User: The target is a CENP-V/GFA domain-containing protein.

Target sequence: MTATLTGGCQCGAVTYRAVAEPKGYACHCLDCQKQSSSAFGISLPMDATDLTVDGELGCYTKTADSGAQTDCYFCPSCGSRIYHEGKSRPGKVTIKAGTLDDTSALVLTGQVWTSRKQPWLDLDPDLPAWETQPTSPEEWELLWSGKGEE

Starting minibinder: GYTEGLSPEEIRVTNEFYEQVQKLMVEEVEIDDMMFIYEMFMEKGPEKALEELFNHPQLSGVMNKHRDKIMEHYRNYKKKMKEVRQ

Predicted starting complex, target first:
Amino acid sequence: MTATLTGGCQCGAVTYRAVAEPKGYACHCLDCQKQSSSAFGISLPMDATDLTVDGELGCYTKTADSGAQTDCYFCPSCGSRIYHEGKSRPGKVTIKAGTLDDTSALVLTGQVWTSRKQPWLDLDPDLPAWETQPTSPEEWELLWSGKGEE
Amino acid sequence: GYTEGLSPEEIRVTNEFYEQVQKLMVEEVEIDDMMFIYEMFMEKGPEKALEELFNHPQLSGVMNKHRDKIMEHYRNYKKKMKEVRQ
Repeated sequence: MTATLTGGCQCGAVTYRAVAEPKGYACHCLDCQKQSSSAFGISLPMDATDLTVDGELGCYTKTADSGAQTDCYFCPSCGSRIYHEGKSRPGKVTIKAGTLDDTSALVLTGQVWTSRKQPWLDLDPDLPAWETQPTSPEEWELLWSGKGEE
Repeated sequence: GYTEGLSPEEIRVTNEFYEQVQKLMVEEVEIDDMMFIYEMFMEKGPEKALEELFNHPQLSGVMNKHRDKIMEHYRNYKKKMKEVRQ
């Protein structure tokens, strides 16, 4: 159910512990591609009180087309993006799940923004997928719980 | 939350309104913020959610950009809710 996860940056200067299930969703949007330097990013949202970070972080504040701002935290020594916190949702954070120590335990609950997905990439065809985002409560619940129900 | 105690039809009408709002803004609003908006609709109900979102320090701009269309959908939502509750 709920576990203690650990992770950190590439160089080891930043480490964290998180009280969360190892469940995240893949996001193919262009920002997530830039954030991860990859075809997509994996997001693991949680309450900030469930995340404890050790080490010094840099911060890049991004402004979306909506005008809303997100603080994106990274290791200033090696550049690894660790987590972000939207100013619209203080106290809610999202870990970049590729920074987990044990990424093999990570379970994907779905994919979003597949309209931006690279054409040469195919994830598990049984994963729920949305061209942009979930559009109904049932779809949002599916993304958050996915196939990881008891 | 707001949807506790609602009939399946009332939940469906509420979801339809959320979907209409999302479609107006999905290209501008990141998924974390859309999730926040969804949570507000389902925990507080559309009326309270709109009051807070139109005045939200971070989201009021995008909400007000689409205010006329959002309010049109909200009036239809209220009308449909009255119909399903009869």

Reply: Every structure here is modelled, and every effect on binding is predicted rather than measured.

User: Binder Asn15 touches target Pro137, Glu28 meets target Asp65 and Ser66, and Gln58 hydrogen-bonds to target Gln69. Tell me whether N15R, E28Y and Q58Y affect binding.

Reply: They seem to: predicted binding weakens. Arg15 gains a salt bridge to target Glu138, but the tyrosines lose the hydrogen bonds to the target backbone at Ser66 and Gln69, which may outweigh it.

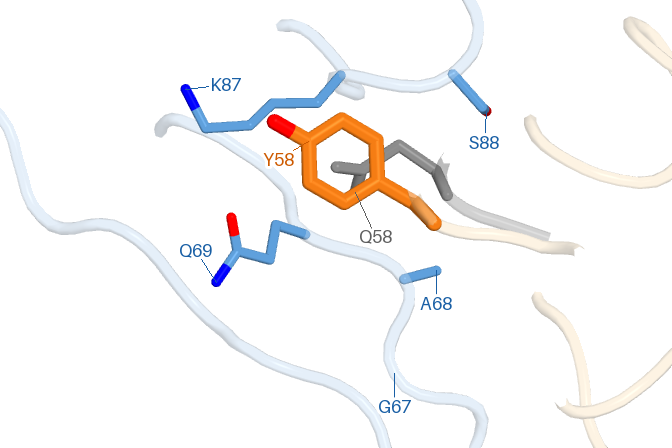
Q58Y near target Gln69 and Lys87, with the old side chain gray, the new one orange and target residues blue. Only one of the repeated predictions is pictured each time, with dashes for its possible hydrogen bonds; some don't hold up in repeat predictions, and the text doesn't count them.

User: Binder Val26 touches target Thr132 and Gln133, Ile31 sits against target Tyr25, Val112, Gln133 and Trp140, and His56 meets target Ser88. Verdict on V26L, I31G and H56S?

Reply: Strongly detrimental, by prediction. The binder cannot be placed reliably, so its new contacts are unknown. Glycine removes a hydrophobic side chain and may loosen helix 2, though the other mutations could contribute.

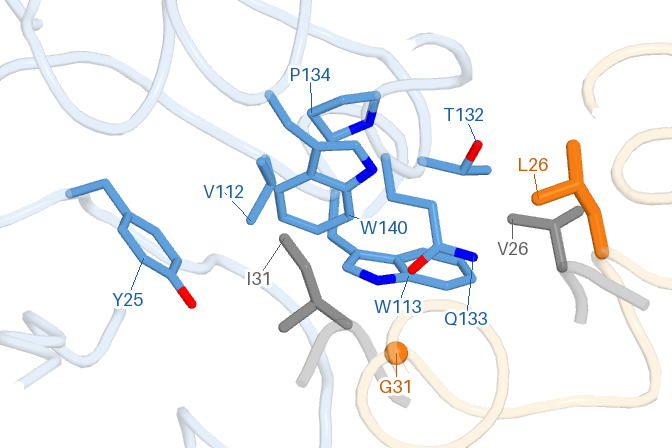
I31G and V26L near target Tyr25, Gln133 and Trp140.

User: V26I, I31A and L59H revisit two of those sites and replace a loop leucine touching target Ser88. Is this candidate worse at binding than the parent sequence?

Reply: Yes, it is predicted to be far worse, again without a dependable placement. Alanine suits helices, so lost bulk at binder position 31 is a plausible cause shared with the glycine candidate.

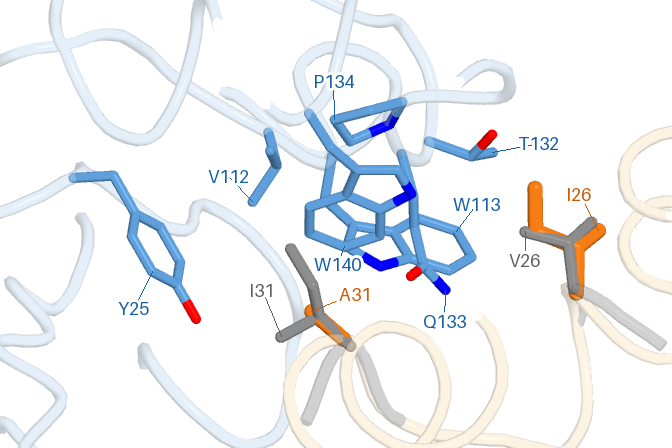
I31A and V26I near target Tyr25, Val112 and Gln133.

User: Binder Gly61, unlike Ile31, has no stable target contact. Tell me whether I31M with G61A affects binding.

Reply: It doesn't appear to in the models, so the parent sequence stays. Met31 keeps target Tyr25, Val112 and Gln133, trading Trp140 for Pro134 and Leu143, while Ala61 grazes target Ser66. Methionine seems large and hydrophobic enough to replace isoleucine.

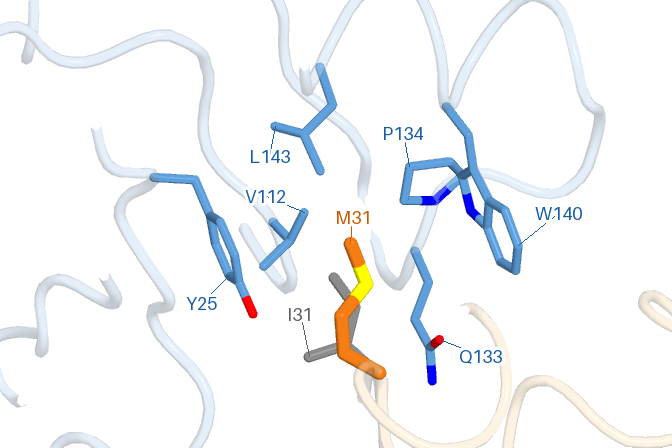
I31M among target Tyr25, Val112, Pro134 and Leu143.

User: Binder Val29 bonds through its backbone to target Gln133, while Glu30 touches target Ala64 and pairs with Lys62, near the target's like-charged Asp31. Verdict on V29A, E30D and I31M?

Reply: Beneficial in the predictions, and this becomes the parent sequence. Ala29 and Asp30 preserve the backbone bond and salt bridge, and Met31 reaches both Pro134 and Trp140 on the target. Shorter loop side chains may help methionine settle, but no mutation is tested alone.

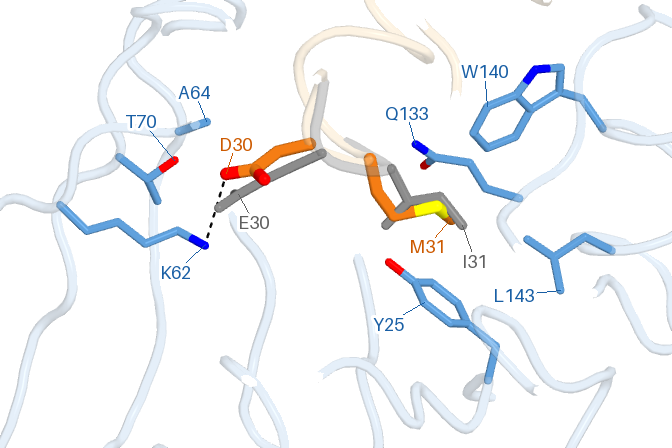
I31M and E30D near target Tyr25, Lys62 and Trp140.

User: Binder Gln22 now hydrogen-bonds to target Trp140, which Met31 also touches, and Ala29 bonds to target Gln133. Is the Q22N, A29T, M31K candidate worse than the parent sequence?

Reply: Yes, computed binding is much weaker. Both hydrogen bonds disappear, and Lys31 touches only target Tyr25 and Cys27. A charge probably suits this largely hydrophobic patch poorly, and Asn22 may be too short to reach the tryptophan.

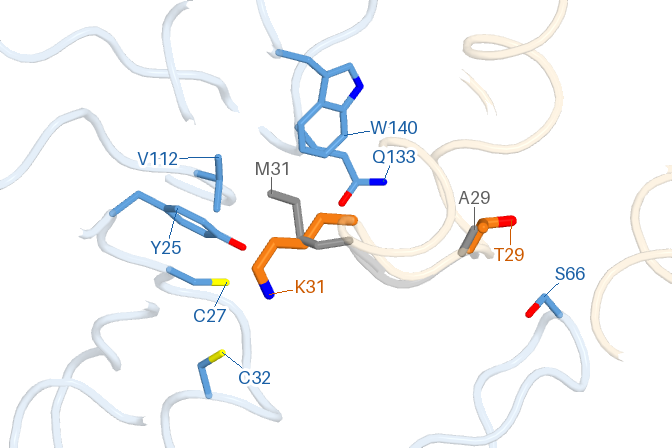
M31K and A29T near target Tyr25, Cys27 and Gln133.

User: Binder Asn15 touches target Pro137, Glu27 grazes target Trp113 and Thr132, and Met35 lies against target Arg89 and Trp140. Tell me whether N15M, E27F and M35W affect binding.

Reply: They seem to: modelled binding weakens sharply. Met15 keeps its contact, Phe27 rests on target Trp113 and Trp35 adds target Trp144. However, binder Tyr18 loses its hydrogen bond to target Trp140, so the added bulk may displace helix 1.

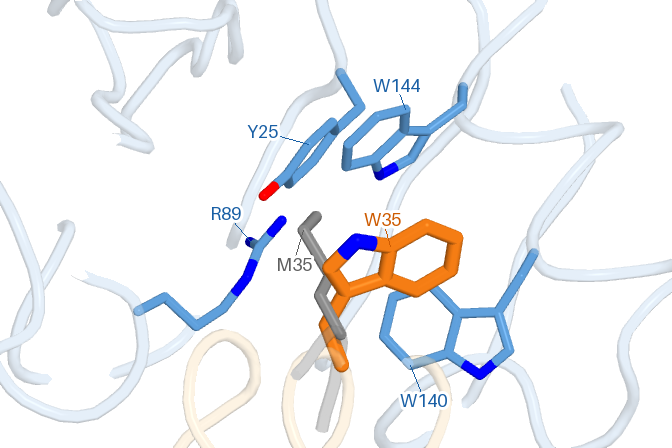
M35W beside target Arg89, Trp140 and Trp144.

User: Binder Val26 contacts target Gln133 and Thr135, while Met34 and Met35 both touch target Trp140. Verdict on V26Q, M34V and M35Y?

Reply: Detrimental, the models suggest. Gln26 bonds to target Thr132, Val34 keeps its partners and Tyr35 adds target Trp144, but binder Gln22 loses its bond to Trp140. Flexible methionines may fit around that tryptophan better than branched or rigid replacements.

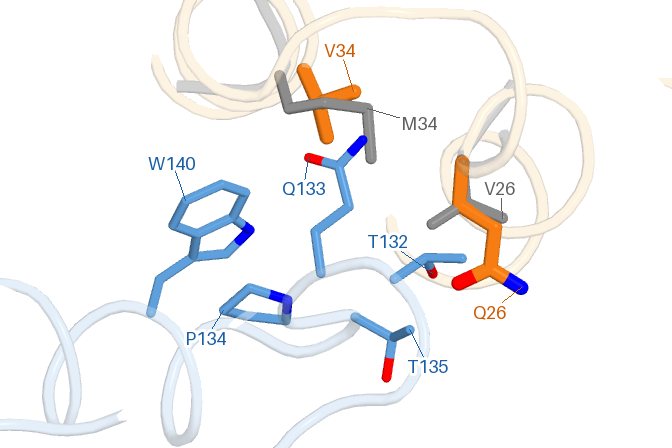
V26Q and M34V near target Thr132, Gln133 and Trp140.

User: Binder Lys23 touches target Thr135, Asp32 forms a salt bridge with target Arg89, and Tyr38 hydrogen-bonds to target Glu141. Is the K23S, D32Q, Y38W candidate worse than the parent sequence?

Reply: No, they're predicted to be comparable, and the parent sequence stays. Those interactions go, but Gln32 still contacts target Arg89 and Trp38 keeps target Pro137 and Trp140. New packing of binder Met31 against target Leu143 and Trp144 may compensate.

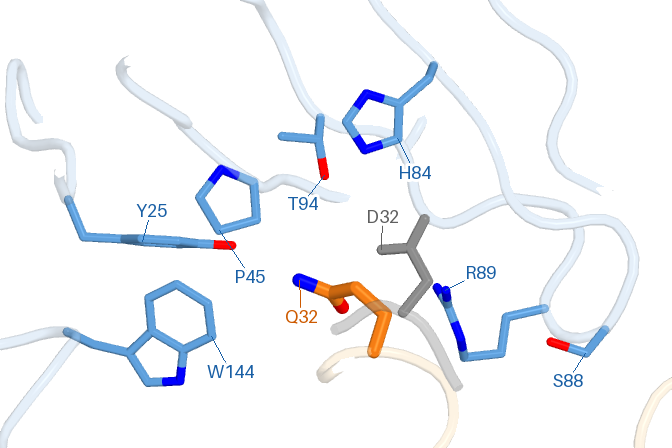
D32Q near target His84, Ser88 and Arg89.

User: Binder Asn15 rests on target Pro137, and Asp30 pairs with target Lys62. Verdict on N15V and D30W?

Reply: Highly detrimental to predicted binding. Trp30 contacts target Asp31, Lys62, Thr70 and His84 but cannot form the salt bridge, and binder Val15 and Tyr18 both lose target Pro137. The large ring may shift the binder, or beta-branched valine may unsettle helix 1.

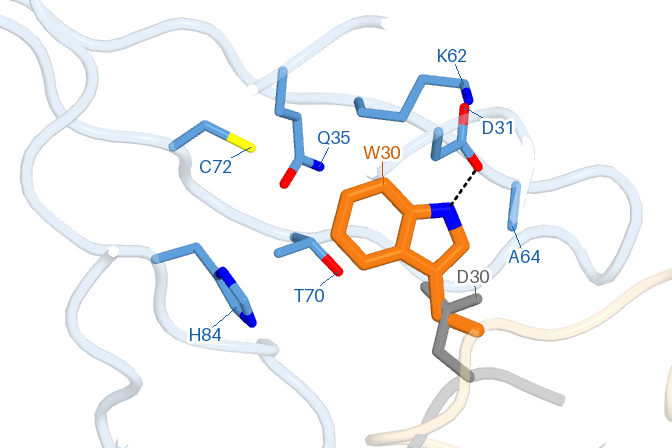
D30W among target Asp31, Lys62, Thr70 and His84.

User: Binder Glu19 lies against target Thr135 and Ser136, and His56 against target Ser88. Tell me whether E19S and H56N affect binding.

Reply: They seem to: predicted binding improves, and both join the parent sequence. Ser19 hydrogen-bonds to the backbone of target Thr135, while Asn56 has no lasting contact. The small hydroxyl side chain may seat helix 1 better, though its contribution isn't isolated.

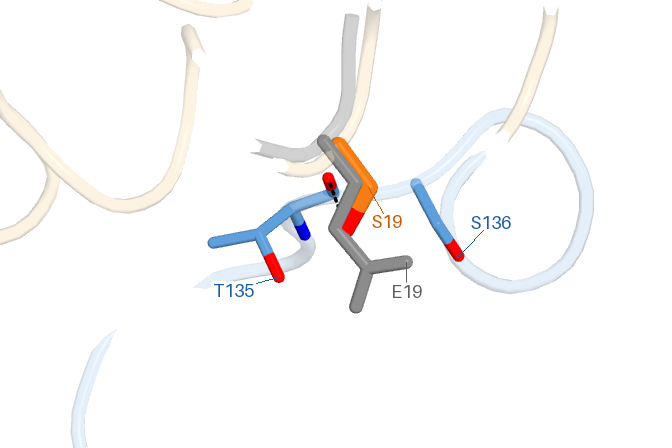
E19S beside target Thr135 and Ser136.

User: Binder Asn15 touches target Pro137, Phe36 meets target Ser88 and Arg89, and Val62 meets target Ser66. Verdict on N15Y, F36Y and V62L?

Reply: Beneficial as modelled, and all three carry forward. The tyrosines keep the same partners, Leu62 loses contact, and binder Gln22 gains a bond to the backbone of target Thr135. Aromatic rings often stack well on proline, which may favor Tyr15.

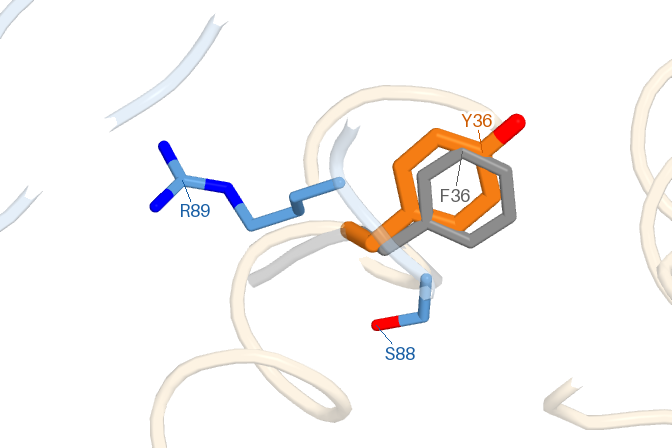
F36Y beside target Ser88 and Arg89.

User: Binder Pro8 in helix 1 and Lys82 in helix 4 make no consistent target contact. Is the P8E, K82R candidate worse than the parent sequence?

Reply: No, expected binding is comparable, and neither mutation is kept. Glu8 and Arg82 also stay off the interface, which probably explains it.

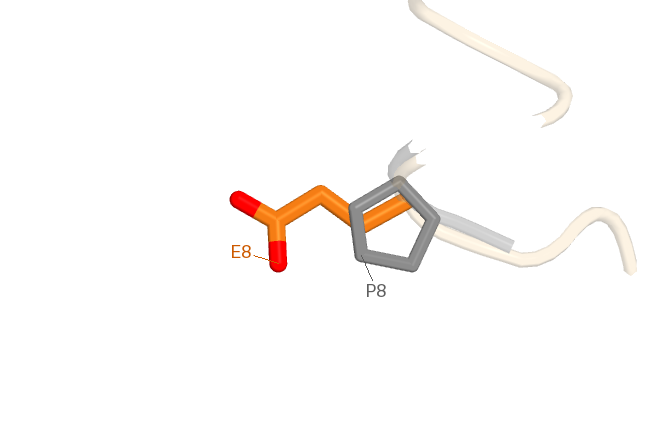
P8E, with no target residue close enough to draw.

User: Binder Tyr18 touches target Pro137, Val26 rests on target Gln133 and Thr135, and Asp33 hydrogen-bonds to target Ser88. Tell me whether Y18W, V26S and D33H affect binding.

Reply: They seem to: computed binding weakens greatly. Trp18 keeps its partner, but Ser26 retains only a backbone bond, and His33 trades the Ser88 bond for contact with target Ala68. Losing both valine's packing and aspartate's bond is a likely cost.

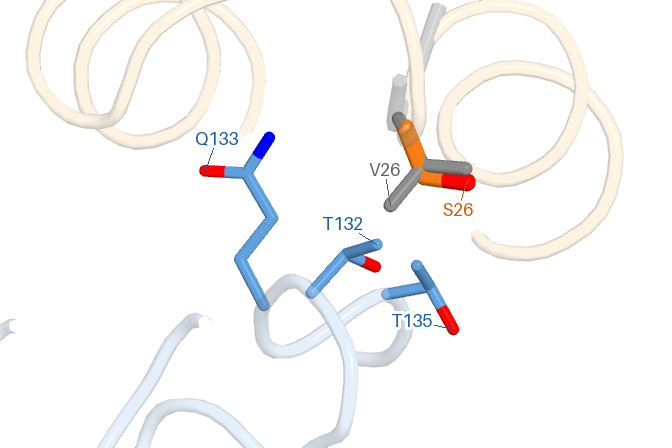
V26S near target Thr132, Gln133 and Thr135.

User: Binder Lys23 touches target Thr135, and Glu27 only brushes target Trp113 and Thr132. Verdict on K23L and E27W?

Reply: Neutral by prediction, so the parent sequence stands. Leu23 keeps its contact, and Trp27 spreads across target Trp113, Ser115, Glu131 and Thr132. Binder Val26 loses its packing against target Gln133, perhaps offsetting that gain.

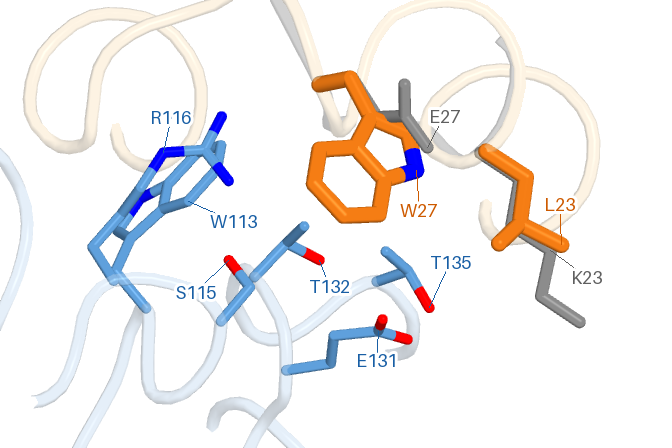
E27W and K23L near target Trp113, Thr132 and Thr135.

User: Binder Ser19 bonds to target Thr135, while Glu16 and Gly61 lack stable contacts. Is the E16T, S19E, G61P candidate worse than the parent sequence?

Reply: No, they're comparable in the models, and nothing is adopted. Glu19 loses the bond, Thr16 stays clear and Pro61 skims target Ser66. A new bond from binder Asn56 to target Ser88 may compensate, or serine may matter less than it seemed.

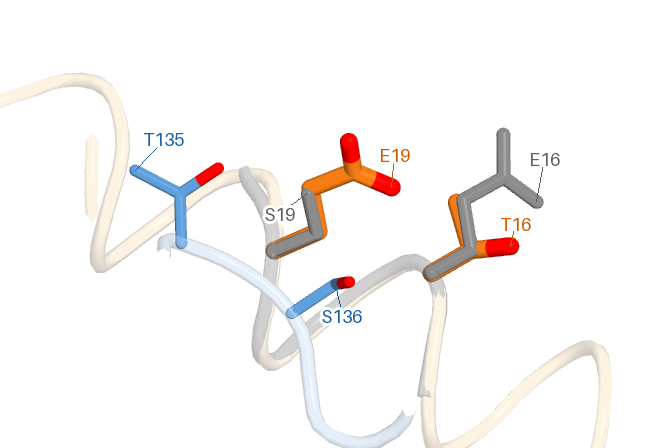
S19E and E16T with target Thr135 and Ser136.

User: Binder Tyr15 rests on target Pro137, and Lys23 on target Thr135. Tell me whether Y15L and K23R affect binding.

Reply: They seem to: predicted binding weakens. Both keep their partners, while binder Gln22 loses its bond to target Thr135. The previous candidate tolerates that loss, so the contacts don't fully explain this; leucine may fit proline less well than tyrosine does.

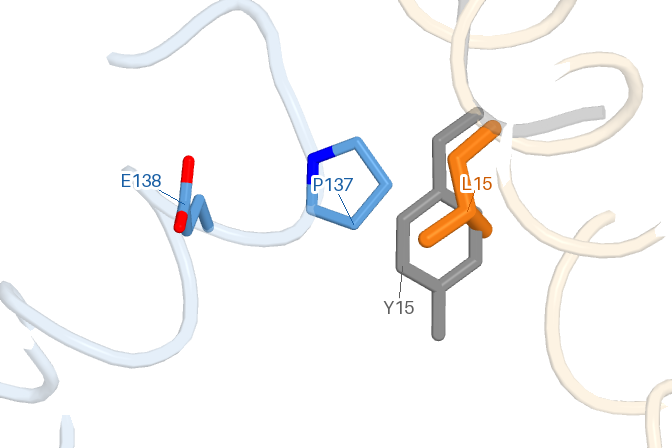
Y15L beside target Pro137 and Glu138.

User: Which design comes out best?

Reply: The one carrying N15Y, E19S, V29A, E30D, I31M, F36Y, H56N and V62L. It is predicted to bind far better than the start, with a confidently modelled interface.

Final sequence: GYTEGLSPEEIRVTYEFYSQVQKLMVEEADMDDMMYIYEMFMEKGPEKALEELFNNPQLSGLMNKHRDKIMEHYRNYKKKMKEVRQ

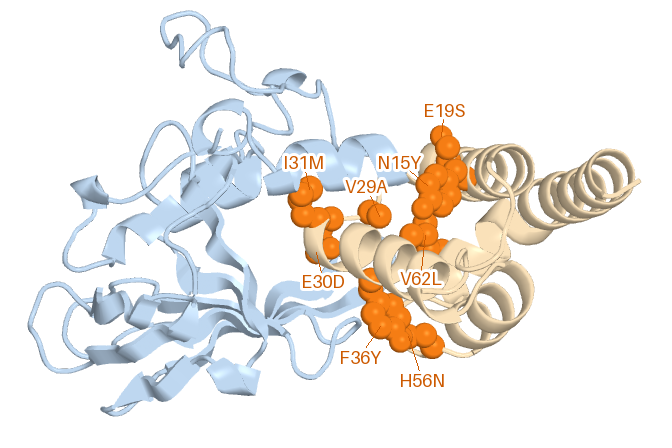
The final complex, with the target pale blue, the binder pale orange and side chains that differ from the start as orange spheres.

User: What does this target want from a binder?

Reply: The predictions favor a sizeable hydrophobic residue at binder position 31, against target Tyr25, Val112 and Trp140, with binder Met34, Met35 and Tyr38 also surrounding that tryptophan. In helix 1, they favor tyrosines at 15 and 18 on target Pro137, with Gln22 and Val26 along the target's Gln133 to Thr135 loop. Binder Ser19 fits there too, but appears replaceable.

Helix 2 meets target Ser88 and Arg89 through Asp32, Asp33, Tyr36 and Glu39, although one candidate tolerates losing the charge at 32.

The models argue against tiny or positively charged residues at binder position 31, serine at 26, and bulky aromatics at 30 or 35. Because the mutations come in combinations, these preferences remain inferences, and extra contacts alone do not ensure better predicted binding.